# Nanobody mutants against a Rhizobium DUF982 protein

The nanobody covers one face of a helix near the C terminus of its target, a DUF982 domain-containing protein from Rhizobium. Its footprint extends onto the neighbouring N-terminal segment, the C-terminal tail and the edge of another helix.

Target sequence: MPTEIWQTPIEIAVGGGDHFKSVKNSREALATLMTCWPEKGGKSFAIAKRACMKSLSGEAEHAAAARAFLEAAIEVGILRS

Starting nanobody: QVQLQESGGGLVQAGGSLRLSCAASGRPLSDFITGWYRQAPGKEREFVATILFSGRLKYADSVKGRFTISRDNAKNTVYLQMNSLKPEDTAVYYCAAYELDKTPYTGRPVFQEYWGQGTQVTVSS

Computed backbone of the complex, before any changes:
Amino acid sequence: MPTEIWQTPIEIAVGGGDHFKSVKNSREALATLMTCWPEKGGKSFAIAKRACMKSLSGEAEHAAAARAFLEAAIEVGILRS
Amino acid sequence: QVQLQESGGGLVQAGGSLRLSCAASGRPLSDFITGWYRQAPGKEREFVATILFSGRLKYADSVKGRFTISRDNAKNTVYLQMNSLKPEDTAVYYCAAYELDKTPYTGRPVFQEYWGQGTQVTVSS
Repeated sequence: MPTEIWQTPIEIAVGGGDHFKSVKNSREALATLMTCWPEKGGKSFAIAKRACMKSLSGEAEHAAAARAFLEAAIEVGILRS
Repeated sequence: QVQLQESGGGLVQAGGSLRLSCAASGRPLSDFITGWYRQAPGKEREFVATILFSGRLKYADSVKGRFTISRDNAKNTVYLQMNSLKPEDTAVYYCAAYELDKTPYTGRPVFQEYWGQGTQVTVSS
């Protein structure tokens, strides 16, 4: 049973707000943090990156990664609400 | 589940103050990211202020220094103190709460958001 799939995706604004990306697992979240995050120096950014890496390695729950990603998206104001 | 009810809106002159309240029932707000959004007529809803899971506070640049978000856990209520109000602050103000939960059997992350009905703030010049 793949618990790595997020039941509900977290949607974020990318490309300066021109487009939205639907993030549905820790792998996509980590890729998004690494390639299209507006501010990479924030505290929540660092926590989310680490949590996503740990969930992919099996060291942390996927829910913990999703929670950290949600907080990082809100911290930089890109969560689609 | 959590239900949110905003109050404290009204008509105020420019330079005045209002305090908005968002009372929650069902679950403690300390389990959520909580915040305030606003929507003026003909515009998209915009971020105002939030209390993150960690307790850190974040404000929109347009309100920084004038608005203060806070939470009273005993009353399960989040507040927005709005000072030095401007006509540009006129909007419907919404309280929001965000959480991460898990599905019962599979344990999949579930993002959930909860919104109040909104309270009107009108700032006259």

The target's main helix presents nonpolar A63, A66, L70 and I74 beside charged R67, E71 and E75. The binder's CDR2 sits at the acidic end, while CDR3 spans the nonpolar stretch and reaches target W6, Q7 and T8. Numbering is sequential along each chain.

All structures and binding effects here are computed, not measured. Each mutant is compared with the template, the best design so far, which is initially the starting nanobody.

## P109->Q

Binder P109, in CDR3, rests against target W6, H62, A63 and A66 and shares a backbone hydrogen bond with Q7. When you put P109->Q into the binder, predicted affinity falls sharply. The mutant has no reliable pose, but a long, flexible glutamine probably cannot replace the compact ring.

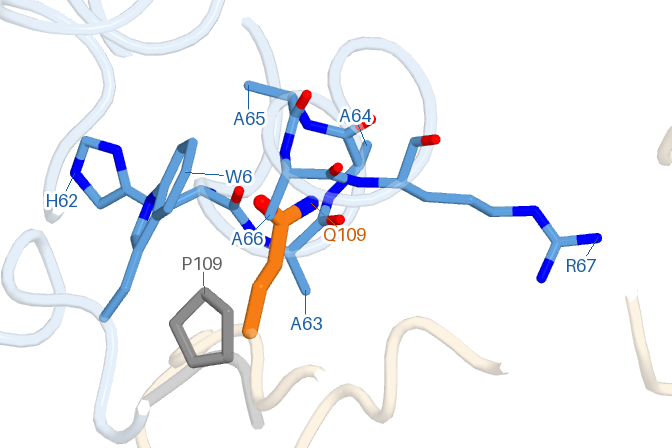
P109->Q laid onto the template's pose, with the old side chain gray, the new one orange and target residues, including W6, H62, A63 and A66, blue. These views use one predicted model apiece and draw its polar contacts as dashes; a bond that most other predictions lack is treated as absent in the text.

## P109->T

Threonine offers a smaller, branched replacement for the same proline beside target W6. Grafting P109->T onto the template greatly loosens its modelled grip. Placement is again uncertain, which suggests that small size is not enough and that proline's restraint on the backbone matters.

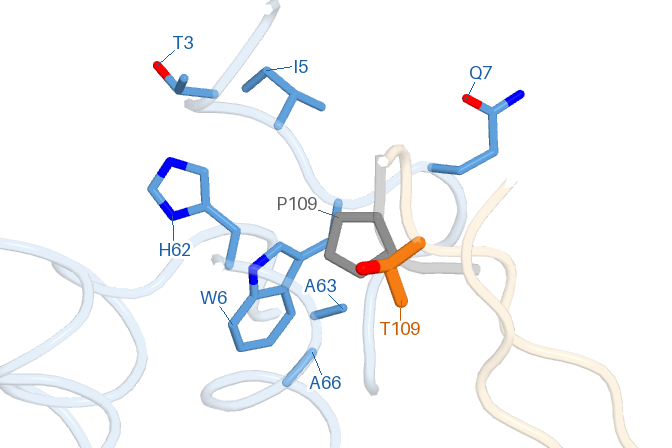
P109->T with target W6, Q7, H62, A63 and A66.

## Y98->F

Binder Y98, in CDR3, lies against target I74 and L79 and hydrogen-bonds to S81. For Y98->F, the model expects binding to fall. No dependable pose emerges. Only the hydroxyl is removed, so losing its bond to S81 is a plausible cause.

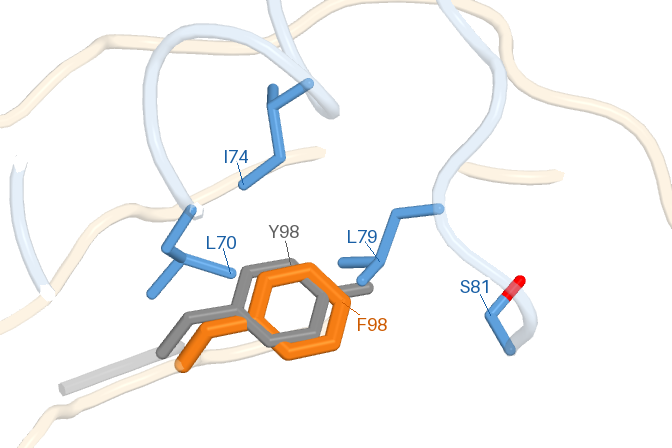
Y98->F with target L70, I74, L79 and S81.

## L100->Q

Binder L100, in CDR3, covers target A66 and R67. In the prediction, the L100->Q mutant looks like a much worse binder than the template. Its contacts cannot be assigned, but an amide would probably give up water here without finding good polar partners.

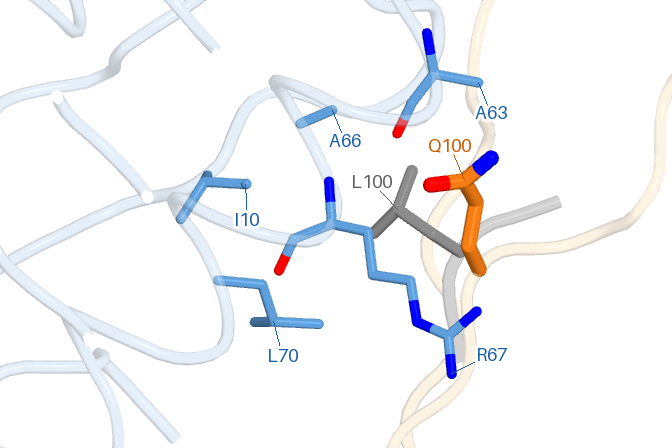
L100->Q with target A63, A66, R67 and L70.

## L52->F

Binder L52, in CDR2, leans on target E71 and I74. By the model's reckoning, the L52->F mutant is a stronger binder than the template. The ring keeps both contacts and reaches target E75, whose backbone also gains a hydrogen bond from binder K58. A broader nonpolar face likely covers this part of the helix better. The template now carries F52.

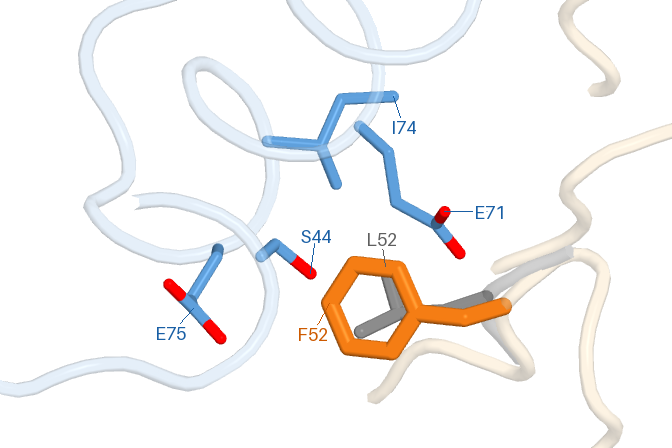
L52->F with target S44, E71, I74 and E75.

## R108->G

In this template, CDR3 residue R108 lies along target E4, I5 and Q7. When you put R108->G into the binder, computed affinity drops steeply. No clear binding mode remains. Glycine removes the contacting side chain and may also slacken the loop next to binder P109.

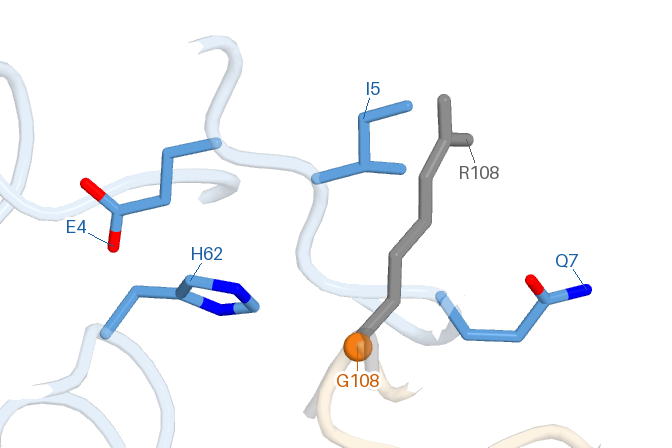
R108->G with target E4, I5, Q7 and H62.

## T106->V

Binder T106, in CDR3, only grazes target E4. Grafting T106->V onto the template is predicted to loosen its grip severely. The mutant cannot be placed reliably, and so faint a contact does not explain the loss. The threonine hydroxyl may help shape the loop.

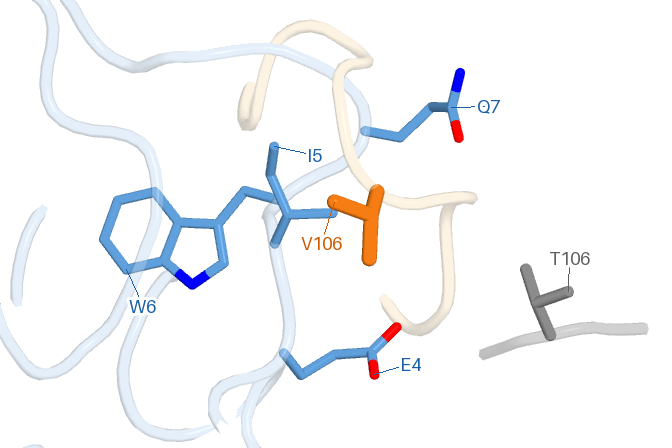
T106->V laid onto the template's pose, with target E4, I5, W6 and Q7.

## F52->Y

Binder F52 sits against target E71, I74 and E75. For F52->Y, the model expects binding to fall a long way. There is no trustworthy pose to inspect. Since leucine and phenylalanine both fare better, the added hydroxyl may crowd the site or be costly to bury.

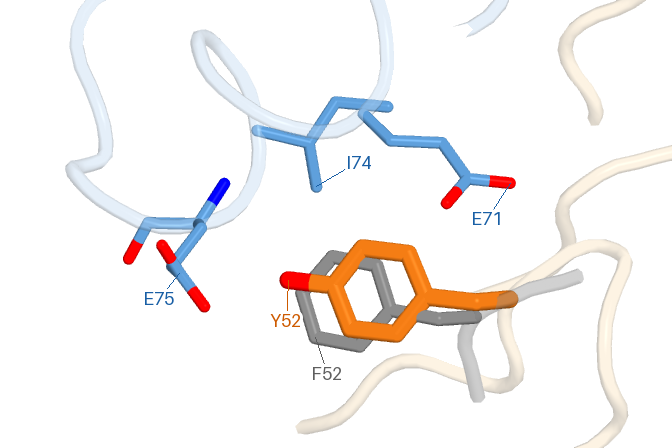
F52->Y with target E71, I74 and E75.

## T103->Y

Binder T103, in CDR3, touches target Q7. As modelled, the T103->Y mutant looks like a far poorer binder than the template. Its position on the target is unresolved; perhaps the bulky ring does not fit where the loop meets Q7.

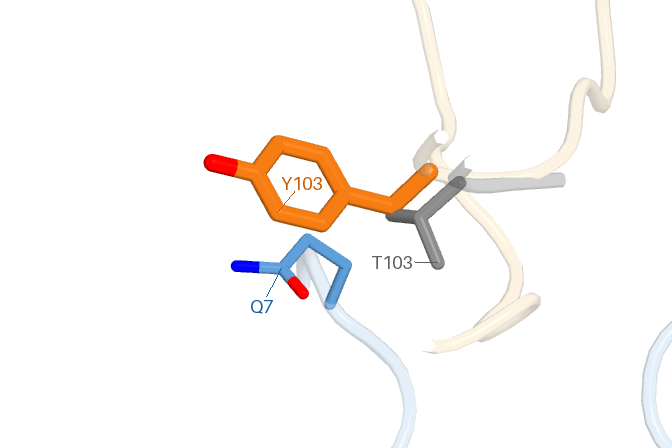
T103->Y with target Q7.

## V110->L

Binder V110 also contacts target Q7. By the model's reckoning, the V110->L mutant is a much weaker binder than the template. It yields no convincing pose. In the template, both flanking binder residues make backbone hydrogen bonds to the target, and beta-branched valine may favor the extended shape they need.

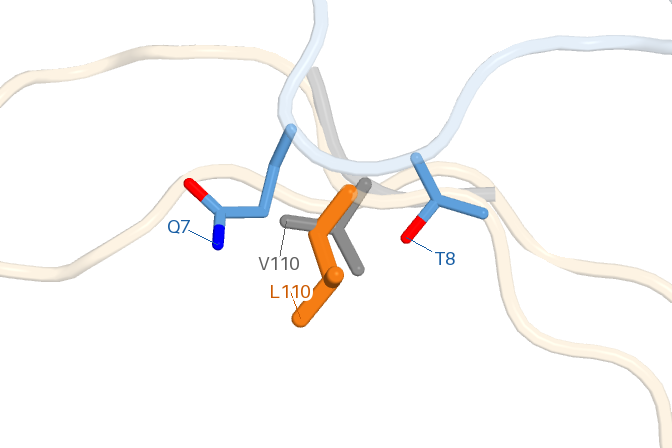
V110->L with target Q7 and T8.

## E113->L

Binder E113, late in CDR3, brushes target R80 and S81. When you put E113->L into the binder, predicted affinity falls. Leucine keeps only a glancing contact with S81. Removing a negative charge near R80 may cost some electrostatic attraction.

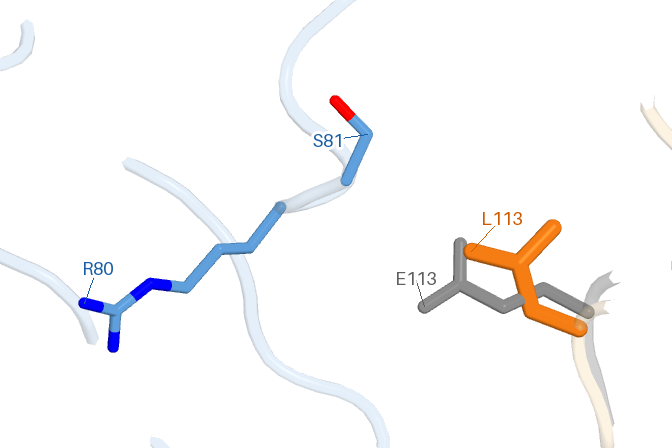
E113->L with target R80 and S81.

## P109->E

Glutamate brings a charge to the spot where binder P109 meets target W6, H62, A63 and A66. Grafting P109->E onto the template drastically loosens its computed grip. As with glutamine and threonine, the pose is uncertain, pointing to loss of the proline ring as the likely shared cause.

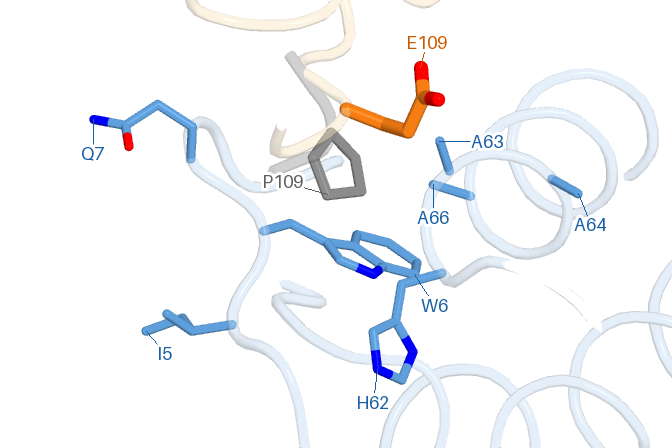
P109->E laid onto the template's pose, with target W6, Q7, H62, A63 and A66.

## K58->S

Binder K58, in CDR2, touches target E75 and hydrogen-bonds to its backbone. For K58->S, the model expects binding to hold roughly level. Serine makes no lasting target contact, so the lysine's interactions probably add little. The template keeps K58.

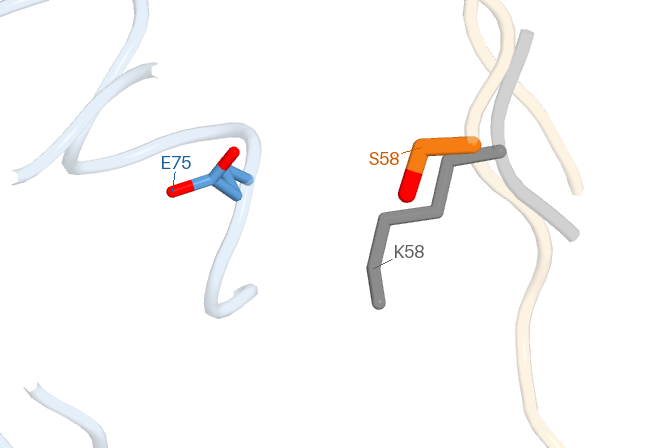
K58->S with target E75.

## E99->M

Binder E99, in CDR3, makes only marginal contact with target L70. In the prediction, the E99->M mutant looks like a far better binder than the template.

Methionine's contact with L70 is just as marginal. Elsewhere, binder R56 picks up target K43 and binder L100 reaches L70, while binder I33, K58 and P109 lose their packing against target L70, E75 and H62, respectively. These shifts do not clearly explain the gain. Removing a charge near a nonpolar patch may help, or methionine may support the loop better. M99 joins F52 in the template.

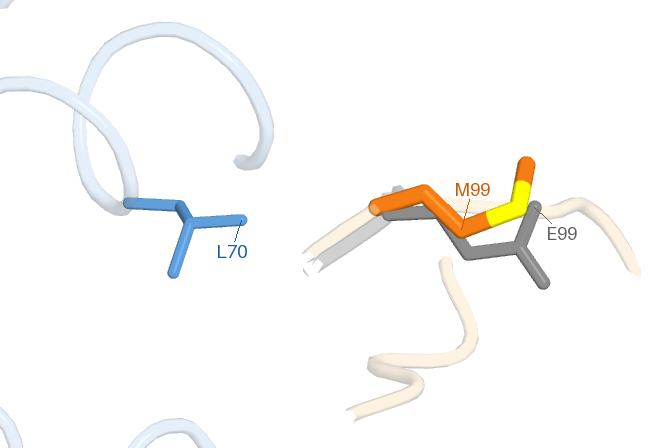
E99->M with target L70.

## F111->I

Binder F111, in CDR3, nestles among target I10, L70 and L79 and makes a backbone hydrogen bond to T8. By the model's reckoning, the F111->I mutant is a far weaker binder than the template. No reliable complex is found. Isoleucine is also nonpolar but probably lacks the reach and flat shape to span this patch.

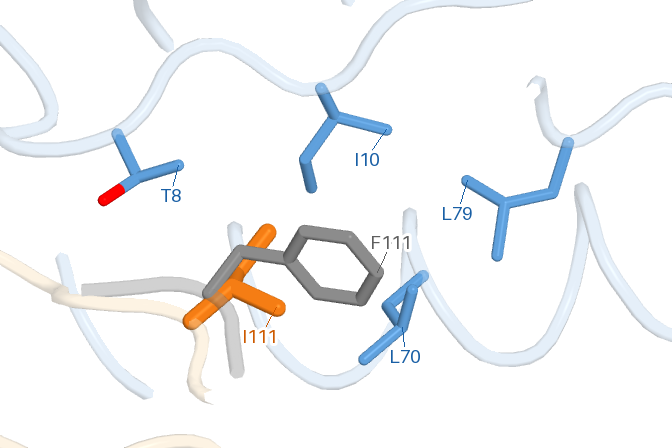
F111->I with target T8, I10, L70 and L79.

## R56->K

Binder R56, in CDR2, touches target K43, hydrogen-bonds to S44 and forms a salt bridge with E75. When you put R56->K into the binder, modelled affinity falls heavily.

Lysine retains only the salt bridge. Binder K58 and P109 regain packing against target E75 and H62, respectively, but P109 loses a backbone hydrogen bond with target T8. Charge alone seems insufficient, likely because arginine's broad guanidinium group can engage both helices at once.

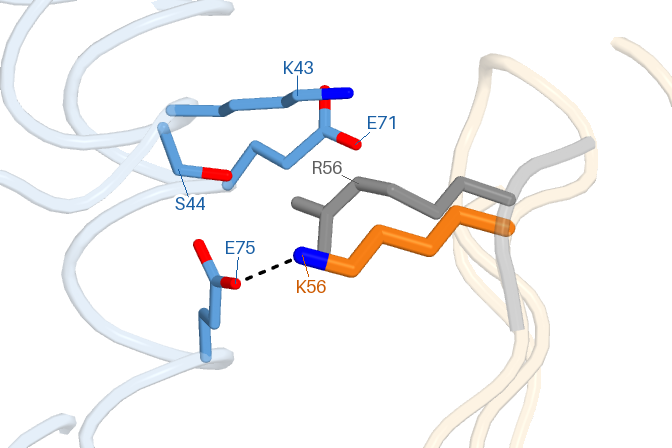
R56->K with target K43, S44, E71 and E75.

## L100->I

Binder L100 now lies across target A66, R67 and L70. Grafting L100->I onto the template improves its predicted grip. Isoleucine keeps these contacts and adds A63, and binder P109 again meets target H62. Together with the glutamine result, this suggests a nonpolar site where branching close to the backbone fits better. The mutation is carried forward.

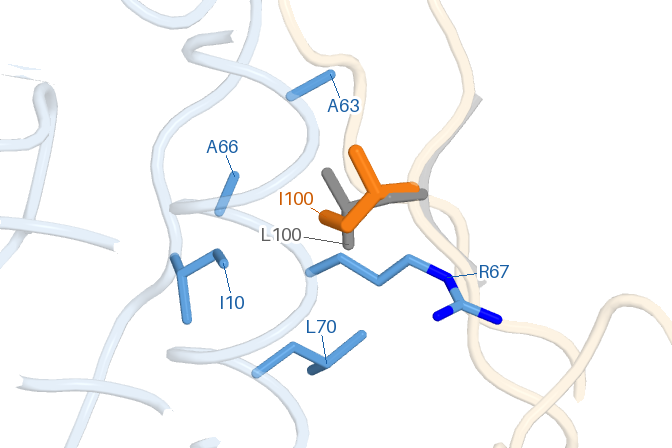
L100->I with target I10, A63, A66, R67 and L70.

## L52->F/E99->M/L100->I and what the target wants

The best design overall carries L52->F/E99->M/L100->I. It is predicted to bind far better than the starting nanobody, and its interface is modelled with confidence.

Final nanobody: QVQLQESGGGLVQAGGSLRLSCAASGRPLSDFITGWYRQAPGKEREFVATIFFSGRLKYADSVKGRFTISRDNAKNTVYLQMNSLKPEDTAVYYCAAYMIDKTPYTGRPVFQEYWGQGTQVTVSS

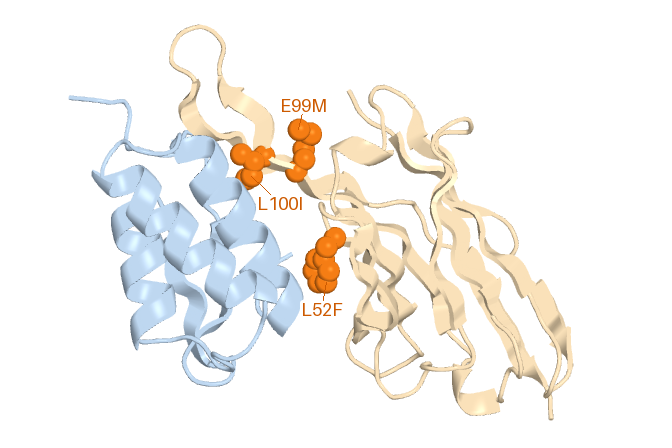
The whole final complex, with the target pale blue, the binder pale orange and the L52->F/E99->M/L100->I side chains as orange spheres.

The predictions favor closely fitted nonpolar side chains along the target's main helix: phenylalanine at binder positions 52 and 111, isoleucine at 100 and proline at 109. Methionine is preferred to glutamate at 99, despite little direct contact. At the acidic end, they favor arginine at binder position 56, which in the final model bonds to target S44, E71 and E75. Near the target's tail, they favor binder Y98 and E113, although the final model has E113 rather than Y98 hydrogen-bonding to target S81.

The predictions also favor keeping binder T103, T106, R108 and V110, which face the target's N-terminal segment. They argue against adding polar groups at binder positions 52, 100 or 109, and against assuming that conservative swaps such as R56->K or V110->L are harmless. Of the positions tried, only binder K58 is replaced with little predicted effect.